# Shaping a minibinder against a DUF397 protein

The surface this binder covers is a patch of short strands and glycine-rich loops, where aromatic and other nonpolar side chains lie among charged ones. It belongs to a DUF397 domain-containing protein from Actinomycetes, and the binder is a helical miniprotein of 75 residues.

Target sequence: MPRKSRKPRRLVADGRTYLWTLRHHHRAGASGRSEDCRETLTLYPQADGSGGPLRIVFAEAPGRYVPGGAPFGSGDVGFVRGGSLNLHEPGAVRALLDEALAGGRWPDDRRATEIDGWTLLEAASARHS

Starting binder: NFDFDEFDLSPAELAEGERILRLIRRVKDPEDRRNQLYMLDYMERKLRESKALSRKKRRRLRRFIRFLRRVLRKQ

Co-folded model of the target and the binder:
């Protein structure tokens, strides 16, 4: 990561260290309205010989709200089967990581892996609550 | 069609409210409806706990969220 870019945060899980970042993306619509809102959580493994990063993406869709601005902050995602997470909380990030690993969703022989975060949300919310 | 003028929303809040309403209107199955109801409950709790919003603004936004809940339940 360049020194001038957003500094990743550290997560230690089961004796392994990961760096992670959270980014909100959207397009500005014709009226200035946010469109195609998504939150992307990226985890970078730090051990030598590790595979590439894991990207967990929460893209807005029917029944799946991703805040595009006021009055809610970035990182608040939710609302599958009563689950919600605040992705700025390290515990929420840990829960998503644990679900990805338990499901075999992050192989160590790939350059990068992307997961639909909504498929992890219910189980991760249960772990985190 | 819904008229948002009664809630005195800022341009940013109006834009977000219209996004939410469009998402609500696209809800077709019971699981998605239930998830949207949980979303509105979560939003109302976040507004109640907010330190960044004035009491007046918080009241207006809570009324708006209750309105959205009624729309969703009628579908």
């Amino acid at each position: 990561m360049p020194r001038k870019s957003r500094k990743p945060r550290r997560l230690v899980a089961d004796g392994r260290t990961y760096l992670w970042t959270l980014r909100h993306h959207h397009r500005a619509g014709a009226s200035g309205r946010s469109e195609d809102c998504r939150e992307t959580l990226t985890l970078y493994p730090q051990a030598d010989g590790s595979g590439g990063p894991l990207r967990i993406v929460f893209a807005e869709a029917p029944g799946r709200y991703v805040p595009g601005g006021a009055p809610f902050g970035s990182g608040d995602v939710g609302f599958v089967r009563g689950g919600s997470l605040n992705l700025h909380e390290p515990g929420a990030v840990r829960a998503l990581l644990d679900e990805a690993l338990a499901g075999g969703r992050w192989p160590d022989d790939r350059r990068a892996t992307e997961i639909d975060g909504w498929t992890l949300l219910e189980a991760a919310s249960a772990r985190h609550s | 069609n819904f008229d948002f003028d009664e809630f005195d929303l800022s341009p940013a809040e109006l834009a977000e409210g219209e996004r939410i309403l469009r998402l609500i209107r696209r809800v077709k199955d019971p699981e998605d409806r239930r998830n949207q109801l949980y979303m509105l409950d979560y939003m109302e709790r976040k507004l109640r706990e907010s330190k960044a919003l004035s009491r007046k603004k918080r009241r207006r936004l809570r009324r708006f969220i209750r309105f959205l809940r009624r729309v969703l339940r009628k579908q």

All structures and outcomes here are computed, and none has been checked by experiment. Each candidate is made from the best design so far, called the parent, and compared with it. Mutations are always in the binder.

## 1. E31->R/D32->M

In helix 3, E31 grazes target R81, while D32 rests against target G63. Would you expect replacing both acids to help the binder engage?

No, it is predicted to hinder engagement. The candidate has no reliable pose, so its contacts are unknown. Losing negative charge and adding an arginine near target R81 may be unfavorable, though neither mutation is tested alone.

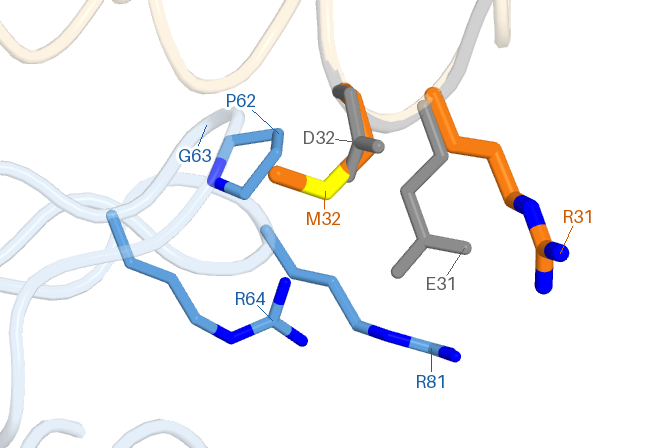
E31->R/D32->M laid onto the parent's pose, with old side chains gray, new ones orange, and target P62, G63, R64 and R81 blue. The close-ups each come from a single predicted structure, whose polar contacts are dashed; only those that persist from model to model count as bonds in the text.

## 2. R26->E

R26, in helix 2, lies against target P62. How does a candidate with the opposite charge here compare with the parent?

It is predicted to bind more weakly, and its placement is uncertain. The shorter glutamate may fail to cover the proline as arginine does.

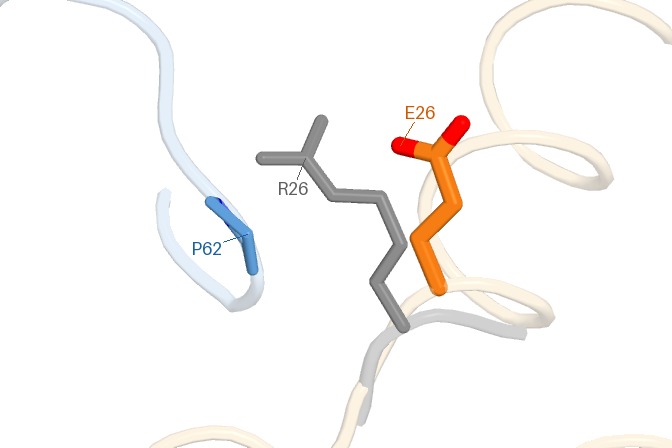
R26->E beside target P62.

## 3. E16->T/M43->I

E16 in helix 2 touches target Y65 and G68, hydrogen-bonding to the tyrosine and the glycine backbone. M43 in helix 3 meets target Y65 and F72. Do two shorter, branched residues improve, impair or maintain binding?

They likely impair it, and no dependable pose emerges. Threonine may be too short for glutamate's hydrogen bonds, but the isoleucine could also contribute.

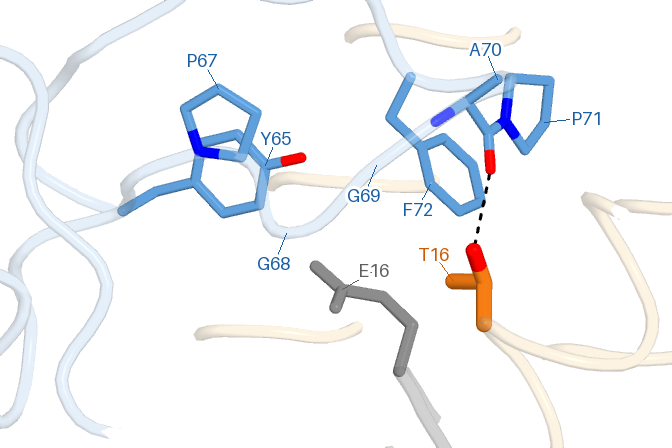
E16->T near target Y65 and the loop from P67 to F72.

## 4. L47->Y

L47, in helix 3, has no lasting contact with the target. Would you expect a larger, aromatic side chain to help?

No, predicted binding weakens. With no trustworthy pose, contacts cannot explain why; the ring may simply lack room.

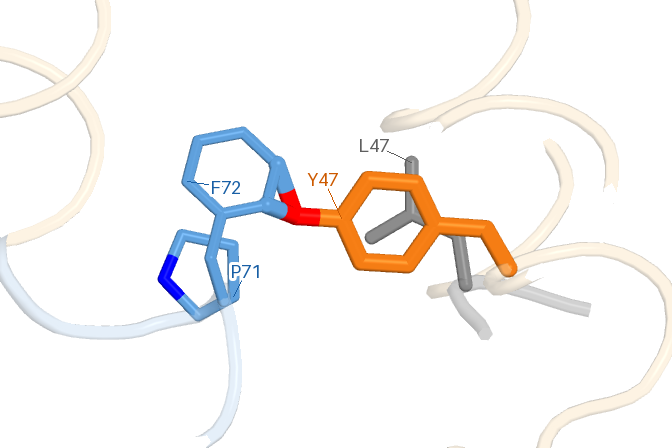
L47->Y near target P71 and F72.

## 5. R19->K

R19, in helix 2, touches target S34 and C37, forms a salt bridge with E60 and hydrogen-bonds to the V66 backbone. How does lysine compare?

The candidate is predicted to bind more tightly and becomes the parent. K19 keeps the links to target E60 and V66, and leans on Y65 instead of S34 and C37. Other contacts shift, with binder E16 reaching target F72 and binder Y38 leaving target R81. Lysine's smaller charged tip may let the helix settle better.

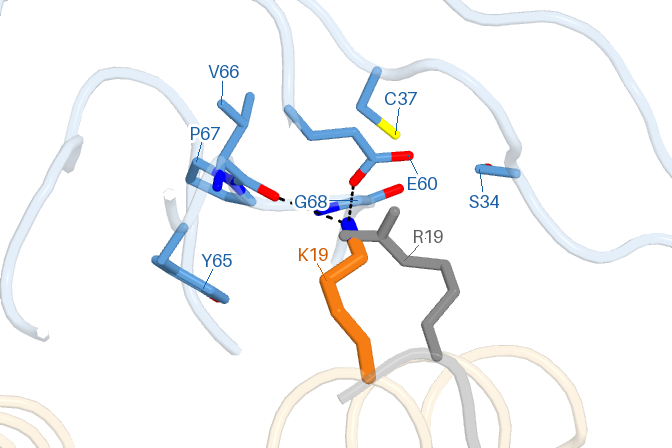
R19->K among target S34, C37, E60, Y65 and V66.

## 6. Y42->K/M43->L

In helix 3, Y42 hydrogen-bonds to target D76 and touches both it and F79. M43 contacts target Y65 and F72. Does this pair of mutations improve, impair or maintain binding?

It improves predicted binding, and both mutations carry forward. K42 only brushes target D76 and S84 to N86, while L43 sits against F72 and D76. Binder N35 and K46 gain hydrogen bonds to the backbones of target V80 and F72, respectively. The benefit may come from reseating the helix, and neither mutation can claim it alone.

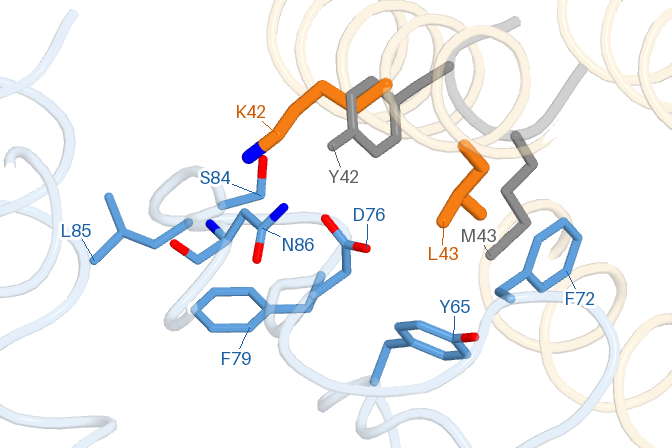
Y42->K/M43->L with target Y65, F72, D76, F79 and S84.

## 7. K46->R

K46, in helix 3, lies along target F72, hydrogen-bonds to the F72 and S74 backbones and pairs with D76. Would you expect arginine to help?

No, it is predicted to hinder engagement severely. R46 retains the hydrogen bonds and salt bridge but loses the packing against target F72. Lysine's shape may fit this loop better, although the visible change is small for so large a loss.

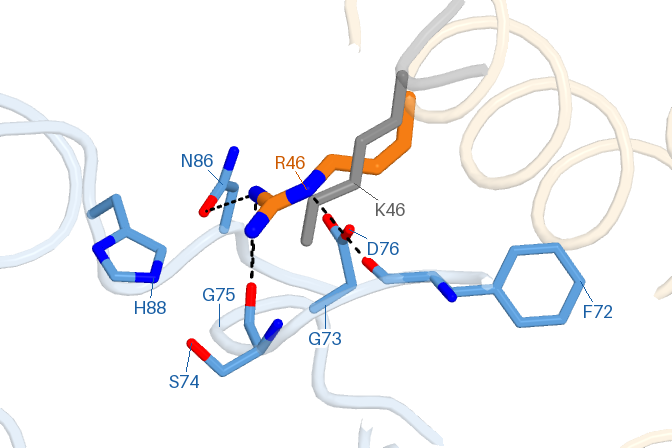
K46->R beside target F72, S74 and D76.

## 8. M39->S

M39, in helix 3, rests on target Y65. How does a small, polar serine fare in its place?

Predicted binding is far weaker. S39 touches target F79 and hydrogen-bonds to S84, but leaves Y65. Binder D29 also loses its salt bridge to target R81, and binder N35 its bond to the target V80 backbone. The new hydrogen bond apparently cannot replace methionine's nonpolar reach.

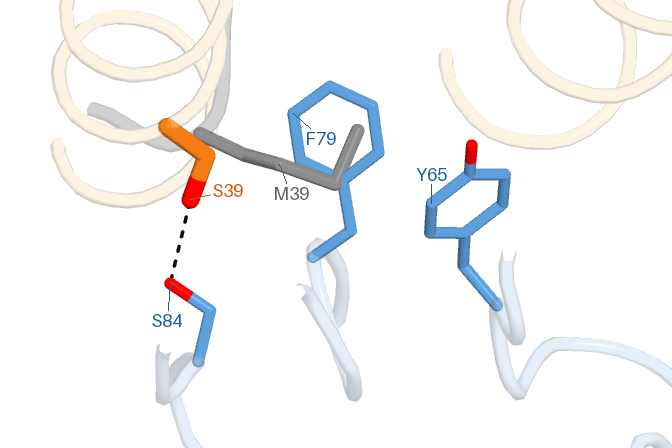
M39->S with target Y65, F79 and S84.

## 9. K19->R/K46->R

K19 engages target E60, Y65 and V66, while K46 engages target F72, S74 and D76. Does arginine at both positions improve, impair or maintain binding?

It likely impairs binding greatly, leaving no credible pose. K46->R is already very costly alone, so the share due to K19->R is unclear.

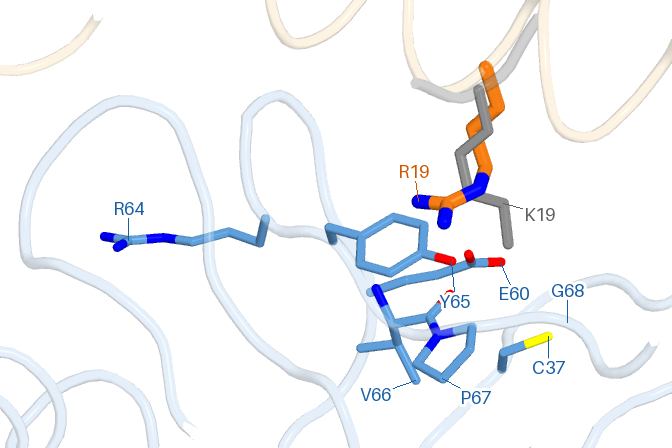
K19->R laid onto the parent's pose, near target E60, Y65 and V66.

## 10. D32->Y

D32, in helix 3, now touches target V80 and R81 and forms a salt bridge with the latter. Would you expect tyrosine to help?

No, predicted engagement falls sharply, and the binder cannot be placed with confidence. Tyrosine removes the charge that pairs with target R81, and its bulk may add to the cost.

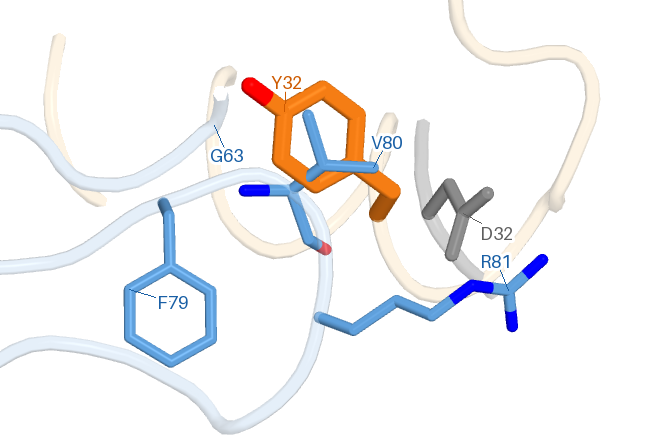
D32->Y laid onto the parent's pose, near target G63, F79, V80 and R81.

## 11. Q36->M

Q36, in helix 3, hydrogen-bonds to the backbone of target F79 and touches V80. How does a nonpolar side chain of similar length compare?

It is predicted to bind far more tightly, making this candidate the parent. M36 gives up the hydrogen bond and stays against target V80. Binder V27 joins it there, and binder N35 gains contacts with target G83 and the R81 backbone, though binder L23 leaves target Y65. A more hydrophobic surround probably suits the target's valine.

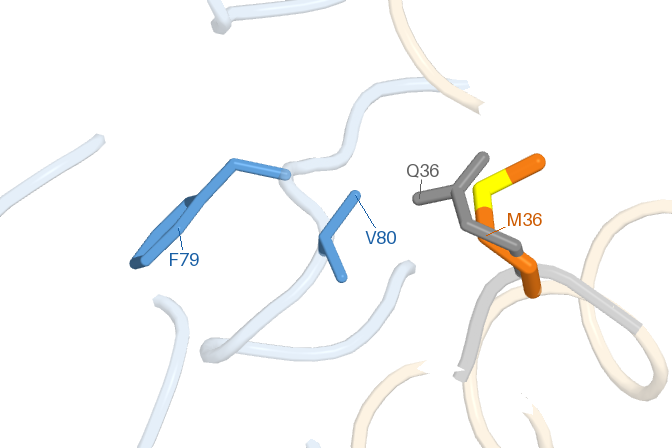
Q36->M beside target F79 and V80.

## 12. L23->H/K51->G

L23, in helix 2, contacts target G63 and V80. K51 sits in a loop with no persistent target contact. Do these mutations improve, impair or maintain binding?

They likely impair it. H23 meets target G63, R64 and Y65 but leaves V80, as does binder V27, while G51 remains unengaged. Thinner nonpolar cover on target V80 is a plausible cause, though glycine could also loosen the binder's loop.

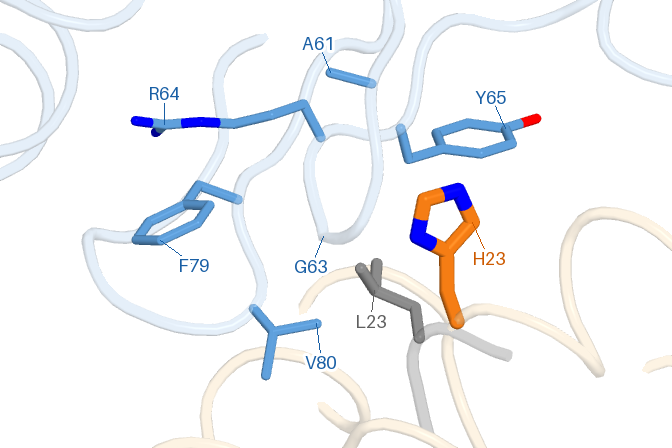
L23->H among target G63, R64, Y65 and V80.

## 13. L23->H/M39->A

The parent's L23 touches target G63 and V80, and its M39 touches target Y65 and S84. Would you expect histidine to help when paired with a small alanine?

No, the pair is predicted to hinder engagement. H23 again trades target V80 for R64 and Y65, and A39 contacts only target F79. Binder D29 and D32 lose their salt bridges to target R81. Both mutations remove nonpolar bulk, so either could be responsible.

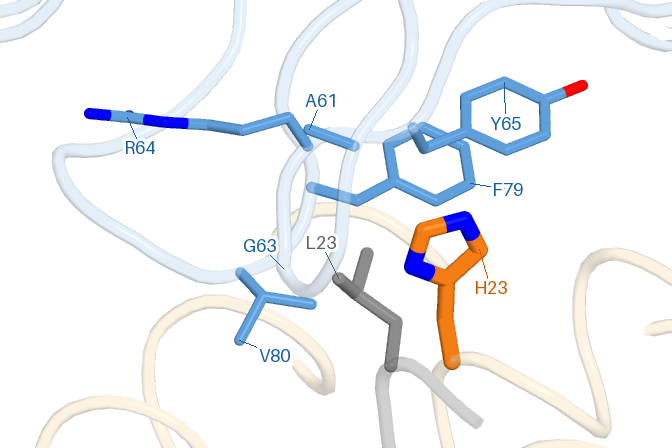
L23->H in this candidate, with target G63, R64, Y65, F79 and V80.

## 14. R26->A

R26, in helix 2, now spans target P62 and G63. How does the binder fare with this side chain trimmed to alanine?

It is predicted to bind more weakly. A26 loses those contacts and merely skims target V80. Since neutral alanine and acidic glutamate both fall short, arginine's reach may be what matters.

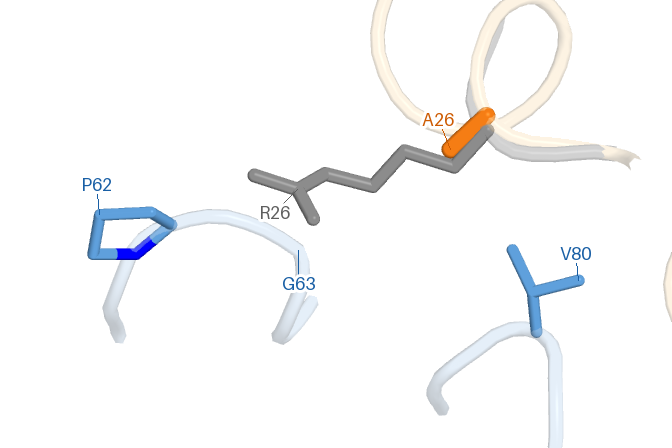
R26->A near target P62, G63 and V80.

## 15. D32->T

D32 rests on target V80 and pairs with R81. Does a neutral residue of similar size improve, impair or maintain binding?

It likely impairs it. T32 still touches target V80, but the salt bridge disappears, as does the one from binder D29. Every replacement tried at position 32 removes the acid and accompanies a loss, suggesting that its charge matters.

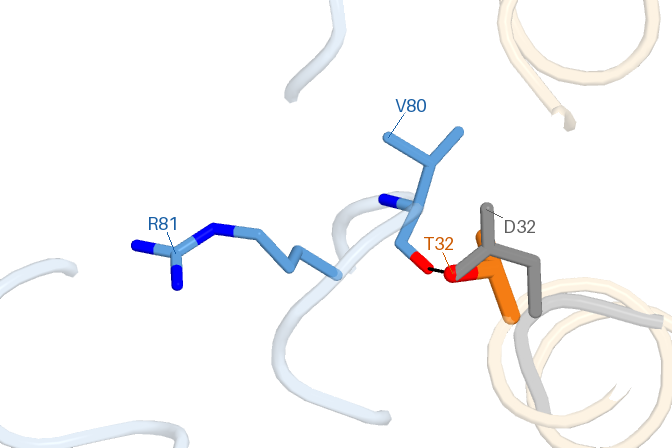
D32->T beside target V80 and R81.

## 16. I20->E

I20, in helix 2, nestles against target Y65 and F72. Would you expect glutamate to help here?

No, predicted binding is far weaker, with no reliable pose. Burying a charge against aromatic rings probably strips it of water without offering a partner in return.

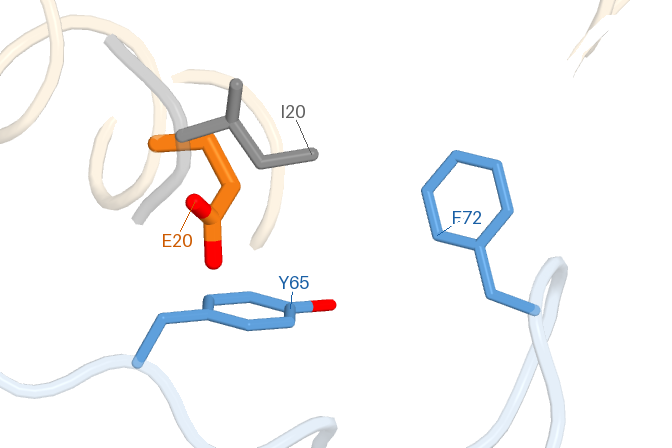
I20->E laid onto the parent's pose, beside target Y65 and F72.

## 17. D29->T/R60->N

Loop residue D29 forms a salt bridge with target R81, while binder R60 in helix 4 makes no regular target contact. How does the candidate compare once both are neutral?

It is predicted to bind about as well as the parent, which is retained. Neither new residue holds a target contact, and binder K46 gains packing against target D76. The D29 bridge seems dispensable, perhaps because binder D32 still pairs with target R81.

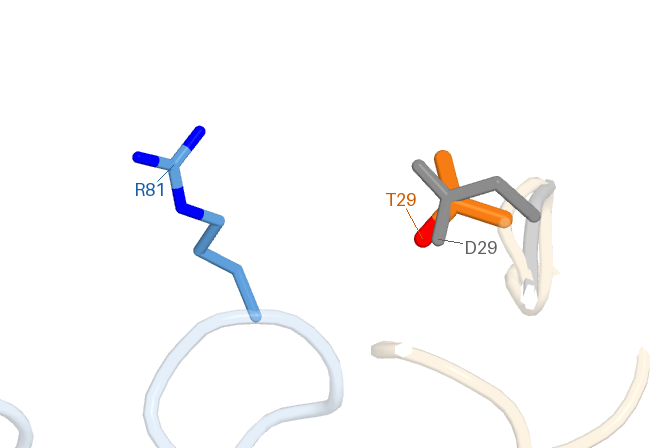
D29->T near target R81.

## 18. I20->L

I20 contacts target Y65 and F72, and leucine offers the same bulk with different branching. Does the swap improve, impair or maintain binding?

It likely maintains it, and the parent stays. L20 touches the same rings, suggesting that nonpolar character matters more here than exact shape.

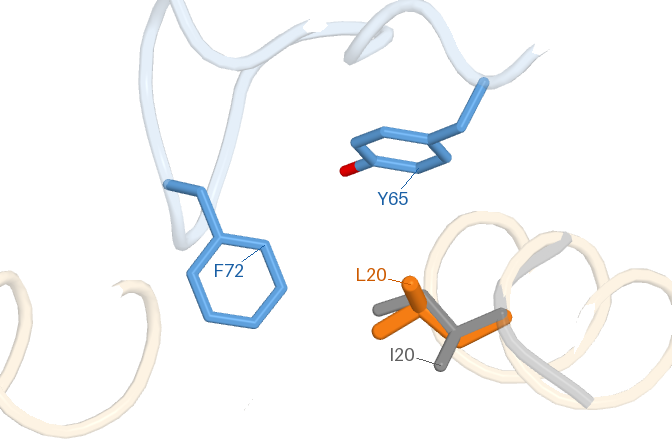
I20->L beside target Y65 and F72.

## What the target wants

The best design is candidate 11, carrying R19->K/Q36->M/Y42->K/M43->L. Its interface is modelled with confidence, and it is predicted to bind far better than the starting design.

Final binder: NFDFDEFDLSPAELAEGEKILRLIRRVKDPEDRRNMLYMLDKLERKLRESKALSRKKRRRLRRFIRFLRRVLRKQ

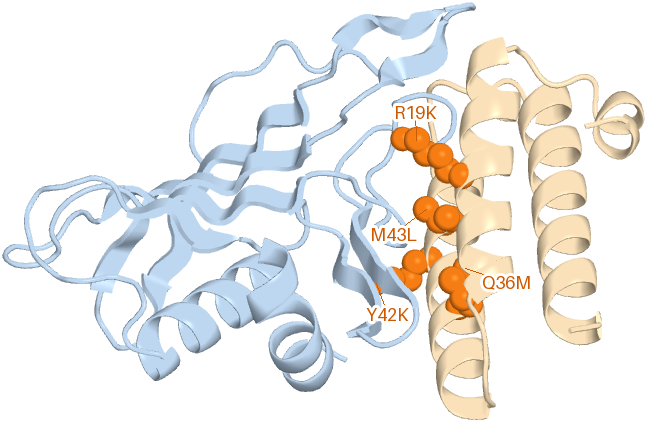
The final complex, with the target pale blue, the binder pale orange and side chains that differ from the start as orange spheres.

The predictions favor a nonpolar center on binder helices 2 and 3. Isoleucine or leucine at 20, methionine at 39 and leucine at 43 together cover target Y65 and F72. Binder L23, V27 and M36 surround target V80, with methionine at 36 giving the largest predicted gain.

Around that center, they favor particular charged residues: lysine rather than arginine at binder 19 and 46, facing target E60 and D76; aspartate at 32, facing target R81; and a long arginine at 26, over target P62. Binder E16 and N35 add hydrogen bonds to the target backbone. So does K42, at target S84, though it is only tested together with L43.

The predictions argue against placing a charge at binder 20, shrinking 26 or 39, removing the acid at 32, or putting tyrosine at 47. Histidine at 23 also looks unfavorable, although it appears only alongside other mutations.